The target is a bacterial DUF2442 domain-containing protein: MYWDVVEARVVDHLEFMVTFADGLTGRVRMLPSHLRGVFEKLQEPAVFSQLSVVDGFVSWPGELDLAPDAMYDEIKQNGVWVLS

The starting antibody Fv, with heavy (HC) and light (LC) chains each numbered sequentially: VH: EVQLVQSGAEVKKPGESLKISCKGSGYTFTDHAIGWVRQMPGKGLEWMGMIVPVVDDPYYSEKFKVQVTISADKSISTAYLQWSSLKASDTAMYYCARRYEGGLSGFAYWGQGTLVTVSS VL: DIVMTQTPLSLSVTPGQPASISCRSSQSLYVSDGNNYLHWYLQKPGQSPQLLIYEASNRLSGVPDRFSGSGSGTDFTLKISRVEAEDVGVYYCMQYYQITLTFGQGTKVEIK

All complexes are computed models, and the binding outcomes are predictions drawn from them rather than measurements.

Step 1, LC Y97L, replaces a CDR-L3 tyrosine that hydrogen-bonds to the target N78 backbone and lies against G79 and V80. The predicted effect is positive, and the variant becomes the running best. Leucine keeps the V80 contact, while the backbones of LC L97 and Y96 now hydrogen-bond to target R27, as does HC S105. The smaller side chain may let the loops settle around R27, outweighing losses that include the LC E55 salt bridge to target R29.

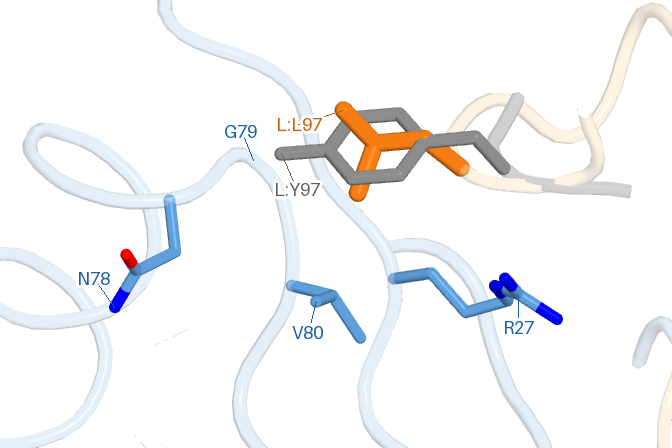
LC Y97L, with the old side chain gray, the new one orange, and target R27, N78, G79 and V80 blue. Only one of the repeated predictions is pictured each time, with dashes for its possible hydrogen bonds; the text follows the consensus of the predictions, so the two can differ.

Step 2 is HC R99T, in CDR-H3. The arginine rests on target D12, forms salt bridges with D12 and E15, and hydrogen-bonds to the H13 backbone. The change is predicted to be deleterious. Threonine touches and hydrogen-bonds to D12, but a short, neutral side chain probably cannot make up for the lost charge pairing.

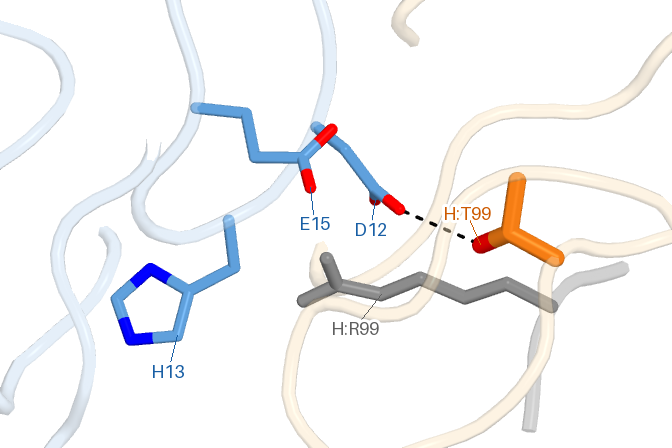
HC R99T with target D12, H13 and E15.

In step 3, HC V52R alters a CDR-H2 valine seated against target V10 and V11. The predicted effect is strongly negative. The binder cannot be placed reliably, so its new contacts are unknown, but a long, charged side chain likely fits this nonpolar patch poorly.

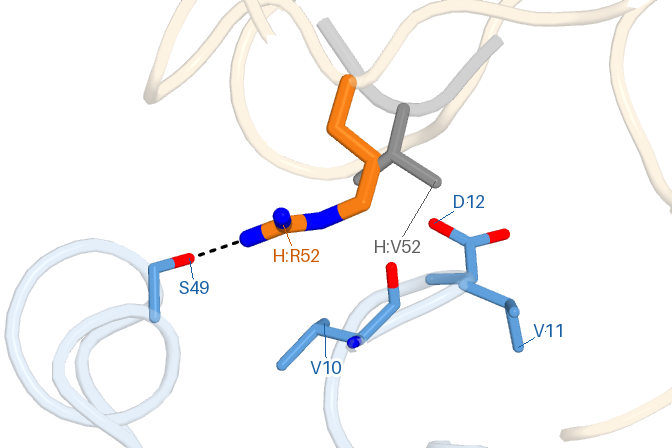
HC V52R with target V10, V11, D12 and S49.

Step 4, LC V31L, lengthens a CDR-L1 side chain that touches target N78 and V80. It is predicted to be highly deleterious, and no dependable binding arrangement emerges. Since both residues are hydrophobic, size or shape may be the cause.

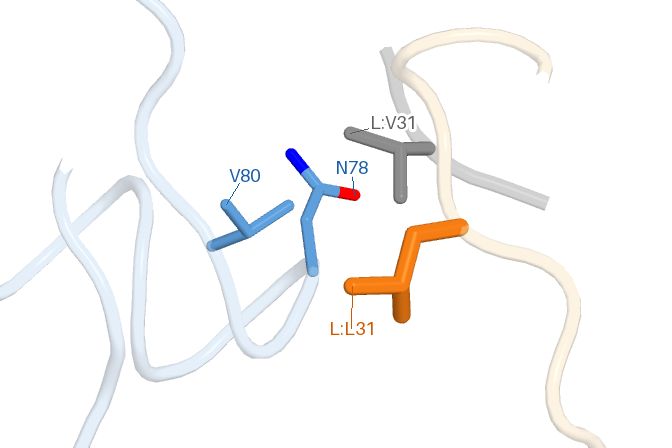
LC V31L with target N78 and V80.

Step 5, HC R99H, returns to the arginine paired with target D12 and E15. Against the running best, the predicted effect is negative. Histidine only grazes D12 and is presumably too short and too seldom charged to replace the salt bridges.

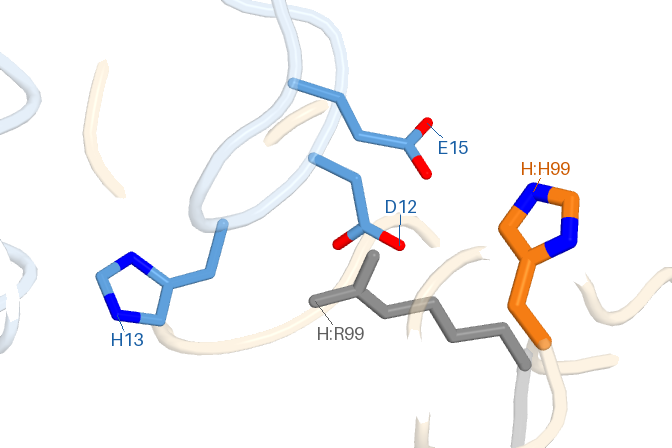
HC R99H with target D12, H13 and E15.

In step 6, HC R99N puts an amide in place of the same salt-bridging arginine. This is predicted to be deleterious. Asparagine hydrogen-bonds to target D12 but loses E15 and H13. With threonine and histidine, it suggests that the site needs both reach and positive charge.

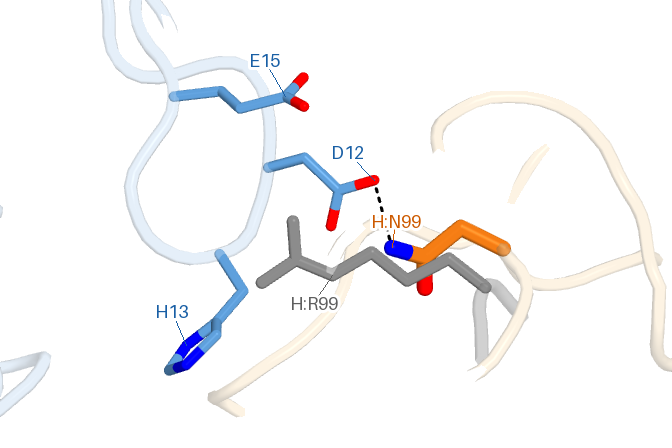
HC R99N with target D12, H13 and E15.

Step 7, LC Y96W, enlarges a CDR-L3 residue whose backbone hydrogen-bonds to target R27. The predicted effect is negative. That bond survives, but HC S105 loses its hydrogen bonds to target E15 and R27. HC R99 also loses its bond to target H13 and sits near the like-charged R27. The larger ring appears to disturb the neighboring polar network.

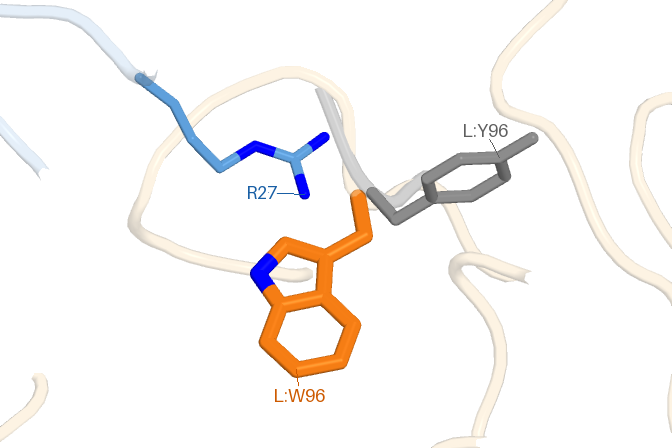
LC Y96W with target R27.

Step 8, HC D57K, reverses the charge of a CDR-H2 aspartate that forms a salt bridge with target R9. The change is predicted to be strongly deleterious. The model gives no trustworthy placement, though exchanging attraction to R9 for repulsion is a plausible cause.

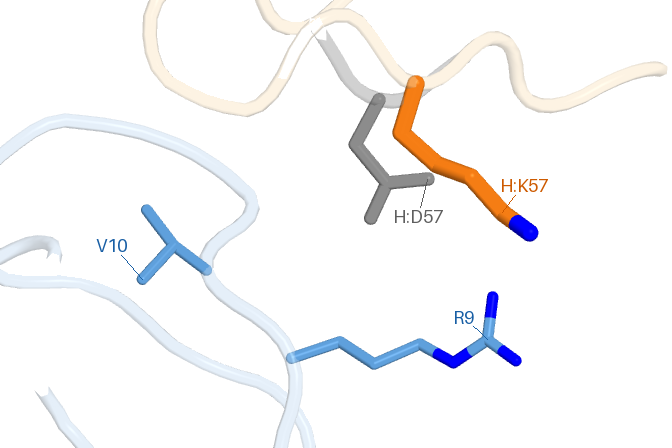
HC D57K with target R9 and V10.

In step 9, HC G102L adds a side chain at a CDR-H3 position with no consistent target contact. It is predicted to be beneficial and joins LC Y97L in the running best. Leucine lies against target H13, and the added nonpolar contact probably outweighs the loss of contact between HC D31 and target P45.

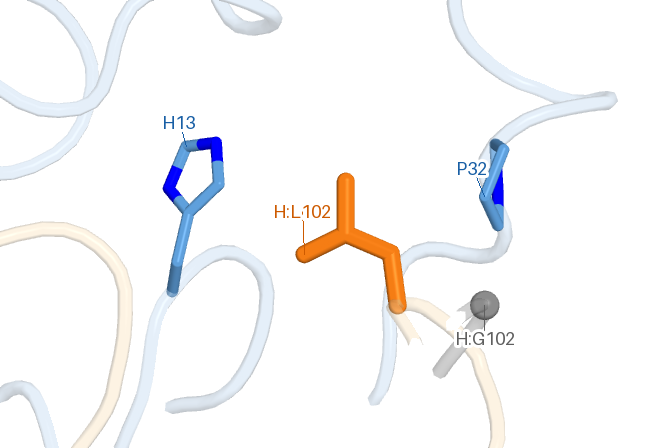
HC G102L with target H13 and P32.

Step 10 applies HC D57K to the updated running best, where the aspartate still pairs with target R9. The predicted effect is again strongly negative. Lysine finds no lasting partner, and the HC P58 backbone loses its hydrogen bond to R9. New contacts from HC V55 and Y59 to the target V10–V11 stretch do not compensate, which supports a need for negative charge opposite R9.

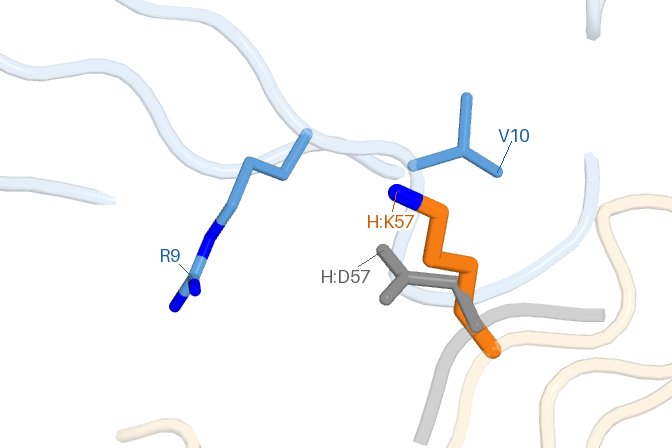
HC D57K with target R9 and V10.

Step 11, HC V55W, replaces a CDR-H2 valine that touches target S49. A large negative effect is predicted. Tryptophan keeps S49 and also reaches target V10 and L51, so the contacts do not explain the outcome. Its bulk may strain the local fit.

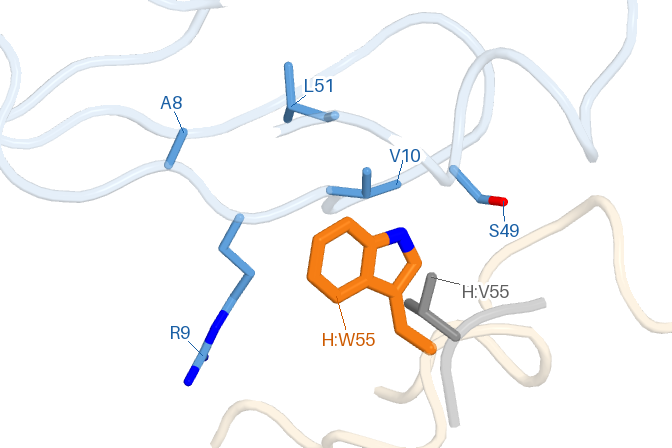
HC V55W with target A8, R9, V10, S49 and L51.

Step 12 combines HC P58Y + LC Y37D. The CDR-H2 proline hydrogen-bonds through its backbone to target R9, while the CDR-L1 tyrosine hydrogen-bonds to target R29 and rests against R29 and V80. The pair is predicted to be beneficial, and both changes enter the running best. LC D37 forms a salt bridge with R29, HC Y58 keeps the backbone bond, and HC Y59 gains hydrogen bonds to target R9 and the V10 backbone, although HC L102 leaves target H13. Either the new charge pair or a better seated CDR-H2 could be responsible, as neither change is tested alone.

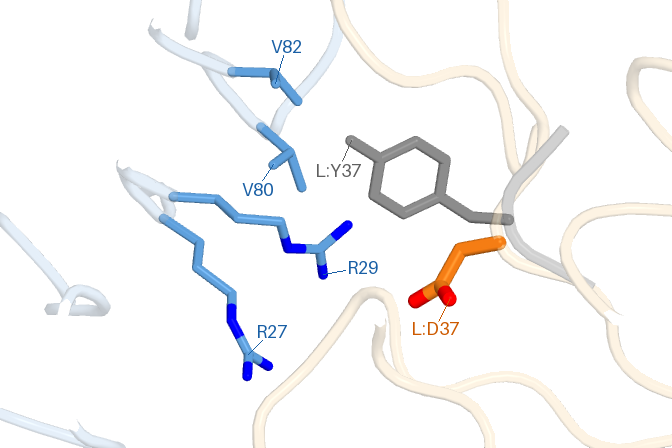
LC Y37D with target R27, R29, V80 and V82.

Step 13 is LC V31I + LC D33E, in CDR-L1. The valine now touches target V80 and V82, and the aspartate touches V82. Their joint predicted effect is negative. Isoleucine retains only V82, and glutamate has no persistent contact. Larger side chains may fit this strand less well, but the cost cannot be assigned to either change.

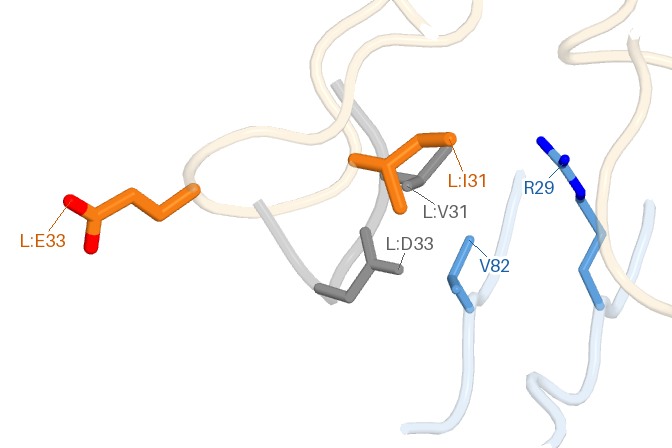
LC V31I + LC D33E with target R29 and V82, the old binder superimposed on the new pose.

In step 14, HC L102K replaces a leucine that now lies against target L14 and P32. The change is predicted to be deleterious. Lysine gives up these contacts and merely brushes target R29. A nonpolar patch near an arginine likely suits leucine better than another positive charge.

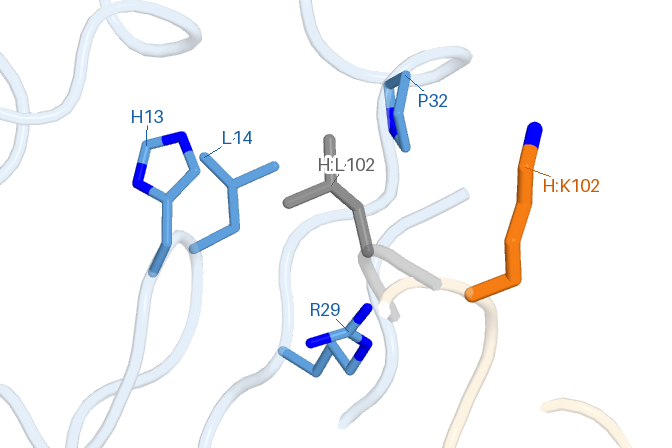
HC L102K with target H13, L14, R29 and P32.

Step 15 combines HC R99E + LC S32L. The arginine engages target D12, H13 and E15, while the CDR-L1 serine touches target W81 and hydrogen-bonds to the V80 and V82 backbones. The predicted effect is strongly negative, and the complex cannot be modeled with confidence. Glutamate may be repelled by the acidic target residues, and leucine lacks serine's hydroxyl, but their contributions cannot be separated.

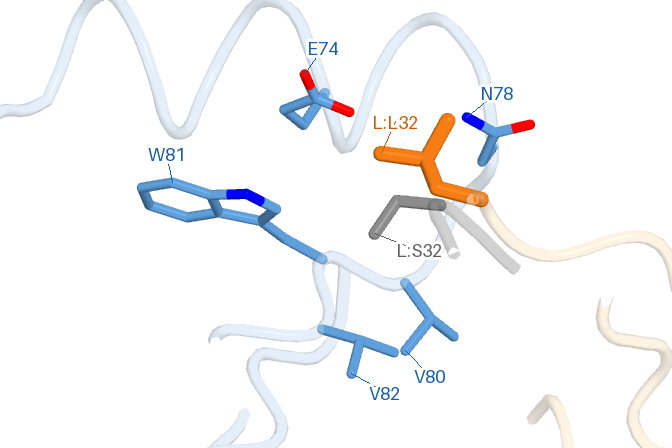
LC S32L with target E74, N78, V80, W81 and V82, the variant superimposed on the earlier design's pose.

The best design in the series carries HC P58Y + HC G102L + LC Y37D + LC Y97L. It is predicted to be far better than the start, and its interface is modeled with moderate confidence.

Its sequence is: VH: EVQLVQSGAEVKKPGESLKISCKGSGYTFTDHAIGWVRQMPGKGLEWMGMIVPVVDDYYYSEKFKVQVTISADKSISTAYLQWSSLKASDTAMYYCARRYELGLSGFAYWGQGTLVTVSS VL: DIVMTQTPLSLSVTPGQPASISCRSSQSLYVSDGNNDLHWYLQKPGQSPQLLIYEASNRLSGVPDRFSGSGSGTDFTLKISRVEAEDVGVYYCMQYLQITLTFGQGTKVEIK

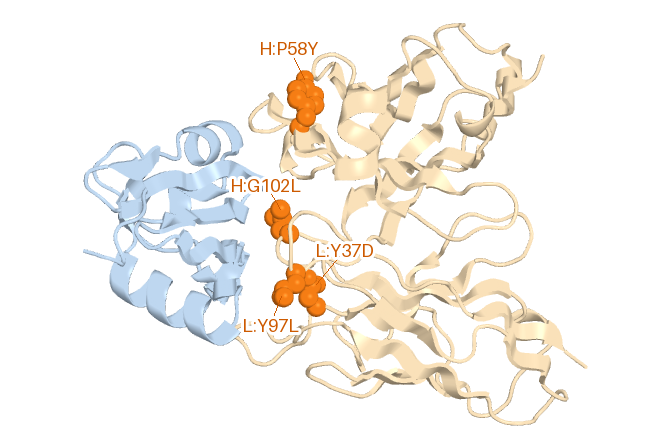
The whole final complex, with the target pale blue, the binder pale orange, and side chains that differ from the start as orange spheres.

The predictions favor a binder that complements this target's charges: arginine at HC 99 against target D12 and E15, and aspartate at HC 57 against target R9. Aspartate at LC 37 opposite target R29 fits the same pattern, though it is supported only together with HC Y58.

On the nonpolar surfaces, they favor aliphatic side chains of modest size. These are valines at HC 52 and 55 over target V10, V11 and S49, valine at LC 31 and leucine at LC 97 around target V80, and leucine at HC 102 near target L14 and P32. They also favor keeping LC Y96 beside target R27 and, less certainly, LC S32 along the target V80–V82 backbone.

The changes they disfavor are removing or reversing the paired charges, placing positive charge at HC 52 or 102, and introducing tryptophan at HC 55 or LC 96. At LC 31, even the small increase from valine to leucine carries a large predicted cost.